A tyrosine stood at one end of a helical run of valines and leucines on the target, a helix-turn-helix domain-containing protein from Vibrio. The binder was a nanobody, with residues numbered sequentially along the chain. All structures and outcomes described here came from computation, and none was measured.

Target sequence: SKFATEPSYVMKVVEALLIDETVIHTRGNITKAARFLGINRGTLRAKYERLLQSRKDFRLNSSRKEM

Starting nanobody: QVQLVESGGGPVEAGGSLRLSCAASGRISSNDNFAWFRQAPGKEREFLSVLLWSGGSTSIADSVKGRFTMSRDPAKITVYLQMNGLKPEDTAVYYCAAFEAYRGGSGFVVLLGRDWGQGTQVTVSS

Predicted starting complex, target first:
């Protein structure tokens, strides 16, 4: 079944880690980072923005809990 | 914070094998994870493998798949990188990293923190 080949959580972690490291390496240059990763620039931008937003949301929820 | 100590690097002849160790100190939770990277002189840091501590799931980069494997010893809070069939192009400083990963909304991953070991040199001669 095609559904048996869907990415596992470990593969989602790999993707997030690669995006984060490559954007850091290129000092935030999304166009260069996309070239290094071999993916469309718009796709990378969308994924990276979601990664950053998720981190912000996680940190905000942690701060509100401690207030 | 997780402190990481890599060991097991050194000189090796082409075709040989090495086993790298990364001993972690501090508390380990179900959200802690480990990765191996390497960096050759003048090159970008290259991802090699990741291990999710909870459950022990791993992923290996295509460039070394079939030659490198990642594993763990839960009792020692240690991860390993077994390297077989070594080639001169594997010469690099190998780094262990620790980080947290959480499930975010809509299936996204939240990455927090990144601790790096000091690195261990692997030198493969022909």
């Amino acid at each position: 079944s095609k559904f048996a080949t869907e990415p596992s959580y470990v593969m989602k972690v790999v993707e997030a880690l690669l995006i984060d490291e490559t954007v850091i390496h290129t000092r935030g240059n999304i166009t260069k980072a996309a070239r290094f990763l071999g993916i469309n620039r718009g796709t990378l931008r969308a994924k990276y923005e979601r990664l950053l937003q998720s981190r912000k949301d996680f940190r905000l929820n942690s701060s509100r809990k401690e207030m | 914070q997780v402190q990481l100590v890599e060991s097991g690097g050194g000189p090796v002849e082409a075709g040989g094998s090495l086993r790298l160790s990364c001993a972690a100190s501090g508390r380990i939770s179900s959200n802690d994870n480990f990765a191996w990277f390497r960096q050759a002189p003048g090159k970008e840091r290259e991802f090699l493998s990741v291990l999710l501590w909870s459950g022990g799931s791993t992923s290996i980069a295509d460039s070394v798949k079939g030659r490198f494997t990642m594993s763990r010893d839960p009792a020692k809070i240690t991860v390993y990188l077994q390297m077989n069939g070594l080639k001169p192009e594997d010469t690099a400083v190998y780094y262990c990293a620790a980080f947290e990963a959480y499930r975010g909304g809509s299936g996204f991953v939240v990455l927090l923190g990144r601790d790096w070991g000091q690195g261990t040199q692997v030198t493969v001669s022909s």

At the outset, the binder's F37, F47, V50, L52 and F99 covered the target's hydrophobic strip of Y9, V10, V13, V14, L17 and L18. The long CDR3 loop reached across to target R50, S54, R55 and F58, while its R114 formed salt bridges with target D20 and E21. Each round mutated the incumbent, the best design up to that point.

In round 1, the binder bearing V109Y was predicted to stick to the target far worse than the incumbent. This CDR3 valine had nestled among target Y9, K12, V13 and A16. Tyrosine kept only Y9 and K12, and binder L111 lost its backbone hydrogen bond to target R55. The ring was probably too large for the recess, and a new bond from binder G105 to target S54 did not compensate.

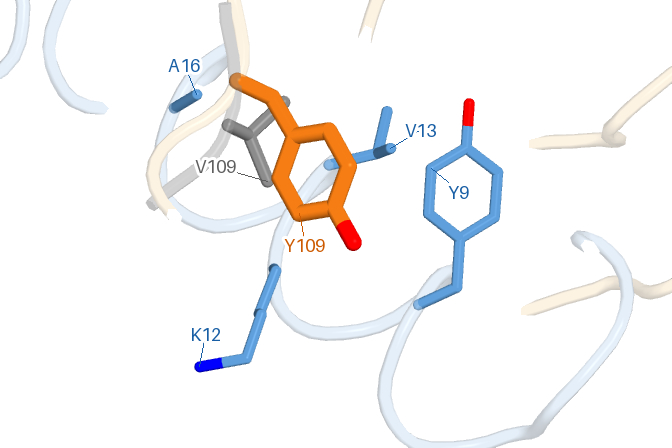
V109Y beside target Y9, K12, V13 and A16, with the old side chain gray, the new one orange and target residues blue. Each close-up shows one of several predicted models, with close polar atoms joined by dashes; the discussion ignores those that don't recur across predictions.

Round 2 tried V50E, which was expected to come out far behind the incumbent. The CDR2 valine had rested against target V14, and the variant could not be placed reliably. Burying a carboxylate against a hydrophobic surface costs it its water, a likely reason for the loss.

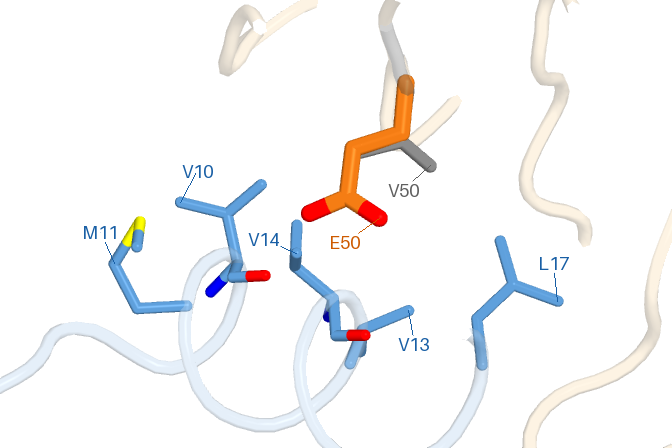
V50E laid onto the earlier pose, near target V10, V13, V14 and L17.

Following L111I and L112T in round 3, the modelled complex was less stable. In CDR3, isoleucine 111 kept target A16 and the backbone bond to R55 but let go of L17. Threonine 112 kept target F58 but lost R55. Both side chains branch close to the backbone and may have lacked leucine's reach, though their effects could not be separated.

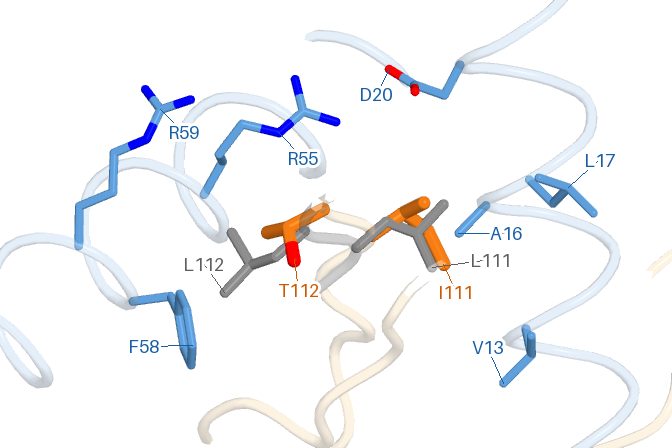
L111I and L112T with target A16, L17, R55 and F58.

The F108T variant of round 4 was predicted to engage the target more strongly than the incumbent did. The CDR3 phenylalanine had leaned on target R50. Threonine instead hydrogen-bonded to target S54, and the backbone of binder G107 gained a bond to target K12. A small hydroxyl-bearing residue apparently suited this polar edge better than a ring. F108T was carried forward.

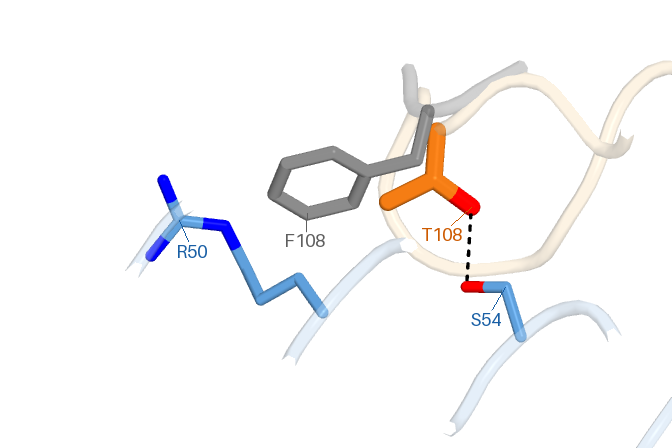
F108T with target R50 and S54.

In round 5, the binder carrying L52S and A101F was computed to hold the target less well than the incumbent. CDR2's L52 had covered target Y9, V10 and V13, whereas serine only grazed target S1 and F3. Phenylalanine 101 in CDR3 met target Y9 and V13 more fully than alanine had, but the pose shifted and binder F47 left target L17 and L18. Added bulk in one loop did not seem to replace coverage lost in another.

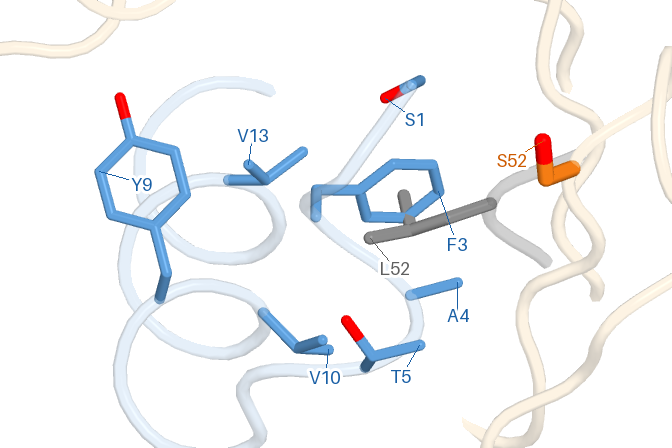
L52S with target S1, F3, Y9, V10 and V13.

Round 6 paired Y102R with L111Q, and the prediction put them far behind the incumbent. CDR3's tyrosine had lain against target F58, which arginine only brushed. Glutamine gained a hydrogen bond to target D20 but gave up A16, and the bond from binder T108 to target S54 disappeared. The new polar contact was probably poor payment for lost hydrophobic fit.

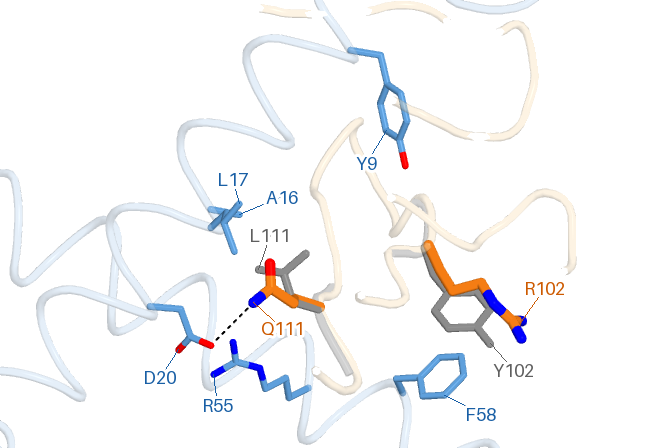
L111Q and Y102R with target A16, L17, D20, R55 and F58.

After R103Y and R114P in round 7, both in CDR3, the complex was predicted to be less stable. Tyrosine made only slight contact with target Y9, where arginine had fitted closely. Proline could not make R114's salt bridges to target D20 and E21, and the bridge from binder R45 to E21 went too. Leaving that acidic patch unpaired plausibly contributed, although neither mutation was tried alone.

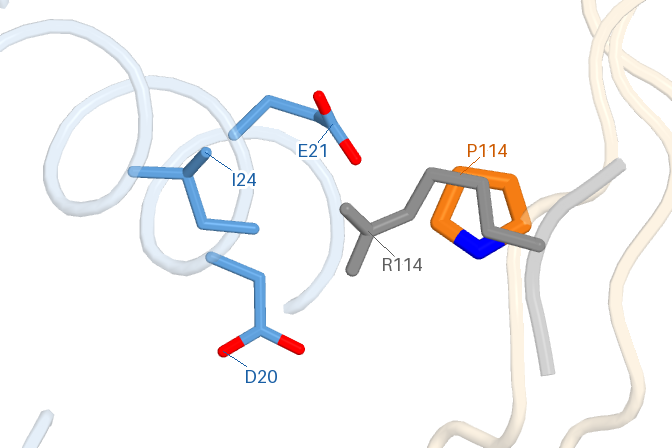
R114P with target D20, E21 and I24.

The round 8 variant, A35M with R103I, engaged the target far less strongly than the incumbent in the model. CDR1's A35 had just reached target L17, and R103 had rested on target Y9. Methionine may have crowded the interface, or isoleucine may have been a poor substitute for arginine. No dependable pose emerged to distinguish these explanations.

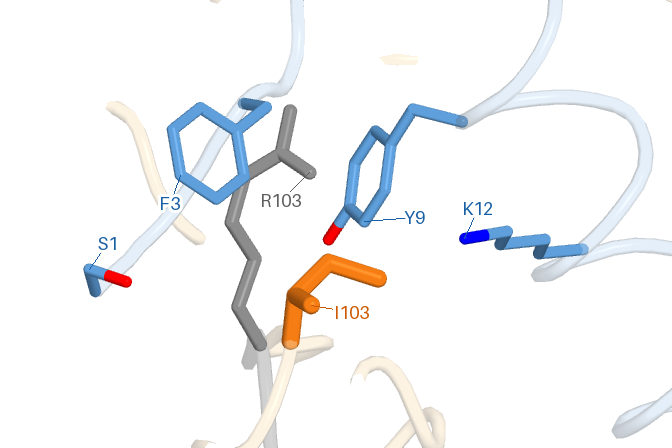
R103I with target F3, Y9 and K12.

In round 9, the binder with Y102R and V109A was expected to stick less well than the incumbent. Arginine kept the contact with target F58 this time. Alanine retained target Y9, K12 and V13 but fell short of A16. Together with round 1, this suggested a recess sized for valine, though Y102R might equally have been responsible.

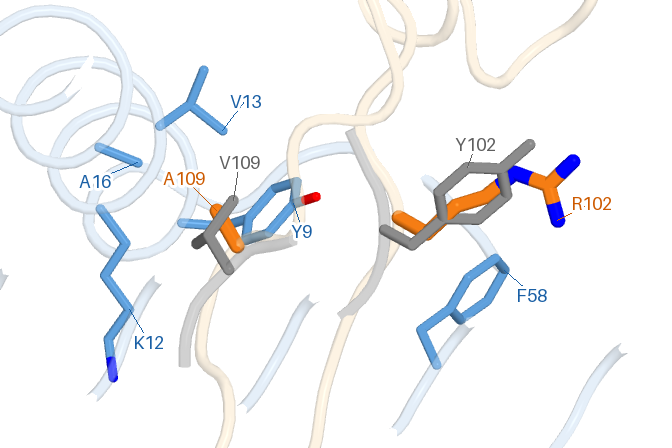
V109A and Y102R with target Y9, K12, V13, A16 and F58.

Round 10 combined D32Y and L112P, which were predicted to come out ahead of the incumbent. Position 32 in CDR1 made no lasting target contact before or after. Proline 112 kept target R55 but released F58, and the pose shifted. The bonds from binder G107 and T108 were lost, while binder S106 now hydrogen-bonded to target S54 and D57.

CDR3 had also slid by one residue. Binder V110 took over target V13, A16 and the backbone bond to R55, while binder V109 moved to target S54, R55 and F58. Proline's restricted backbone may have favored this arrangement, but an indirect effect of Y32 could not be excluded. Both mutations were carried forward.

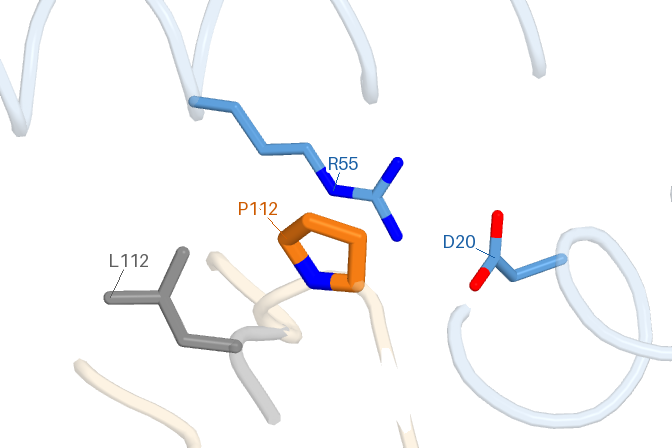
L112P with target D20 and R55, the old binder laid onto the new pose.

Following R103M and V110I in round 11, the computed complex was far less stable. Methionine left target Y9 for another hydrophobic patch comprising E15's neighbors L18, I19, L37 and I39, and touched E15 itself. Isoleucine made no consistent contact, forfeiting valine's hold on target V13, A16 and R55. Either CDR3 mutation could have driven the accompanying shift in pose.

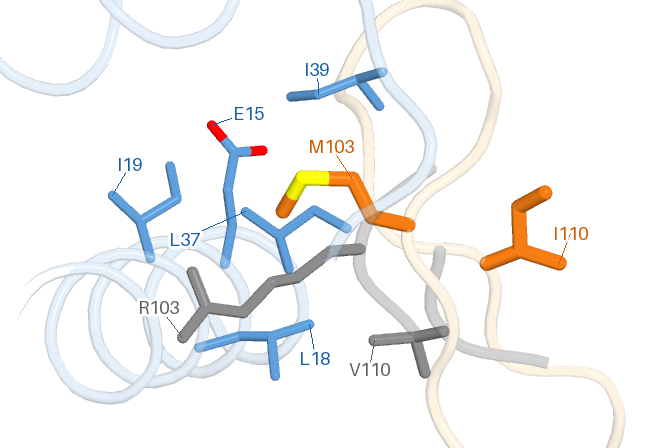
R103M and V110I with target E15, L18, I19, L37 and I39, the old binder laid onto the new pose.

The V109N and L111W variant of round 12 was predicted to bind far less strongly than the incumbent, and it yielded no trustworthy pose. Both original CDR3 residues had touched target F58, with the valine also meeting S54 and R55. A polar amide and a bulky indole may each have fitted poorly around that ring.

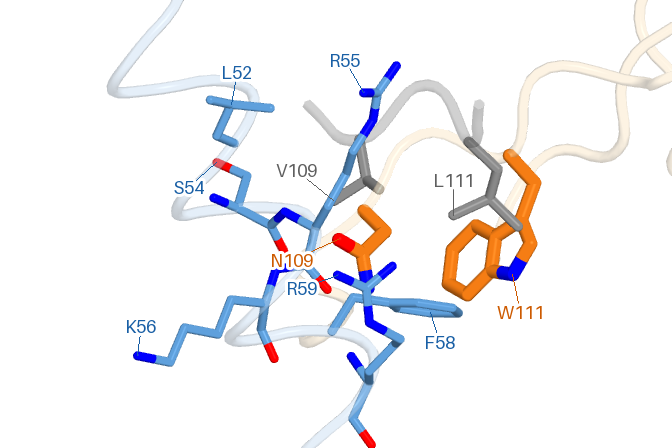
V109N and L111W laid onto the earlier pose, near target S54, R55 and F58.

In round 13, the binder bearing V110I alone was modelled to stick far worse than the incumbent. The residue moved from target V13 and A16 to S54 and F58, losing its backbone bond to R55. As the pose shifted, binder F37 and F47 both left target L17. One extra methylene was apparently more than the recess could hold.

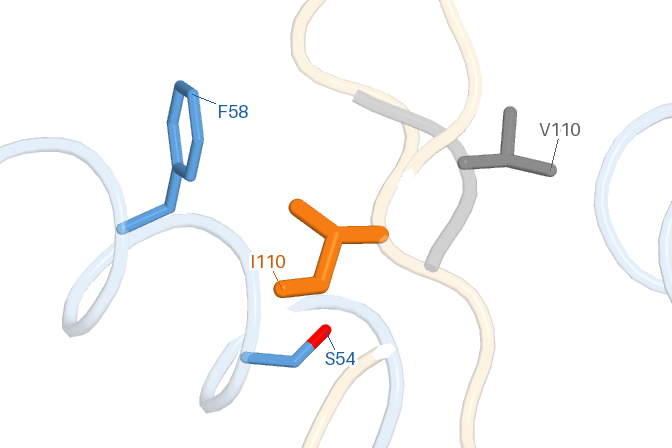
V110I with target S54 and F58, the old binder laid onto the new pose.

Round 14 tested R103M alone, which was expected to finish far behind the incumbent. Methionine again abandoned target Y9, this time for E15, I19, L37 and I39, and binder S106 lost its bonds to target S54 and D57 in the altered pose. Arginine may have helped hold the loop in place beside Y9. Each mutation from round 11 was thus damaging by itself.

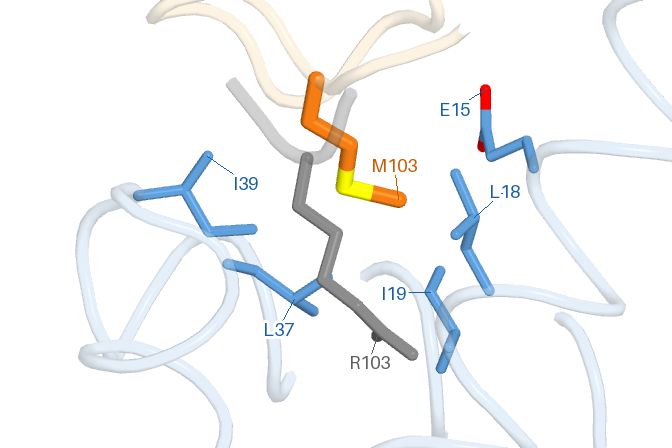
R103M with target E15, I19, L37 and I39, the old binder laid onto the new pose.

With T58N and Y102F in round 15, the predicted complex was far less stable. Position 58 in the binder's CDR2 skimmed target V10 both before and after. Phenylalanine 102 kept target F58 but lost a backbone hydrogen bond to target Y9, and the pose moved, breaking the bonds of binder S106. The contacts did not explain why such conservative mutations cost so much.

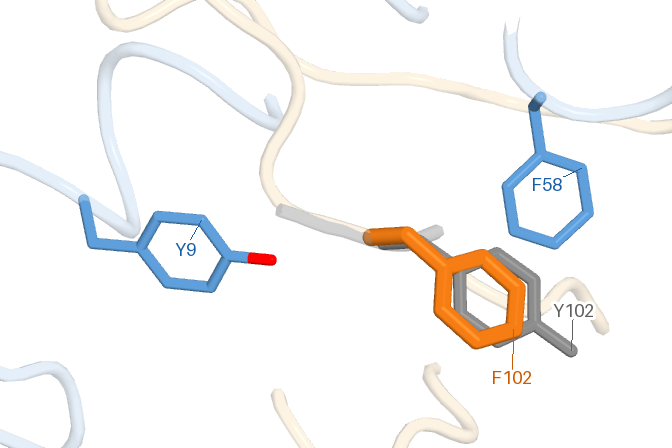
Y102F with target Y9 and F58.

The S106N variant of round 16 was computed to engage the target less strongly than the incumbent did. The CDR3 serine had bonded to target S54 through its backbone and to target D57 as well, whereas asparagine found no stable partner. The pose shifted, and the earlier bonds from binder G107 and T108 returned without making up the loss. The short hydroxyl side chain probably matched the local geometry better.

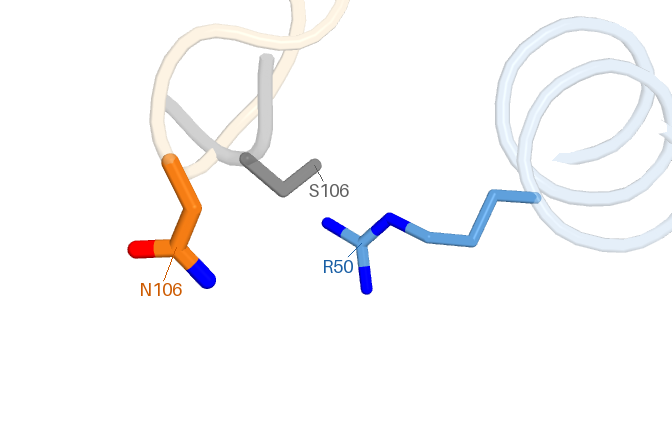
S106N near target R50, the old binder laid onto the new pose.

The best design overall was that of round 10, carrying D32Y, F108T and L112P. It was predicted to bind far better than the starting nanobody, with moderate confidence in the modelled interface.

Final nanobody: QVQLVESGGGPVEAGGSLRLSCAASGRISSNYNFAWFRQAPGKEREFLSVLLWSGGSTSIADSVKGRFTMSRDPAKITVYLQMNGLKPEDTAVYYCAAFEAYRGGSGTVVLPGRDWGQGTQVTVSS

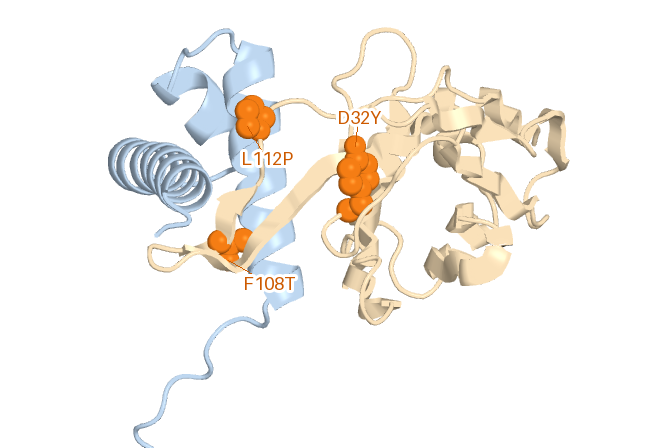
The whole final complex, with the target pale blue, the binder pale orange and side chains that differ from the start as orange spheres.

The predictions favored hydrophobic cover for the target's strip from Y9 to L18, supplied by binder F37, F47, V50, L52 and F99, and a valine, finally V110, in the recess by target V13 and A16. Around target F58 they favored binder Y102, V109 and L111. At the margins, they favored binder R103 beside target Y9, S106 at target S54 and D57, and R45 and R114 at the acidic patch of target D20 and E21. Threonine was preferred to phenylalanine at binder position 108, and P112 with Y32 accompanied the preferred CDR3 arrangement. The changes to avoid were a charge against target V14, anything larger than valine in the recess, and methionine at binder position 103, whose new hydrophobic contacts came with a less favorable predicted pose.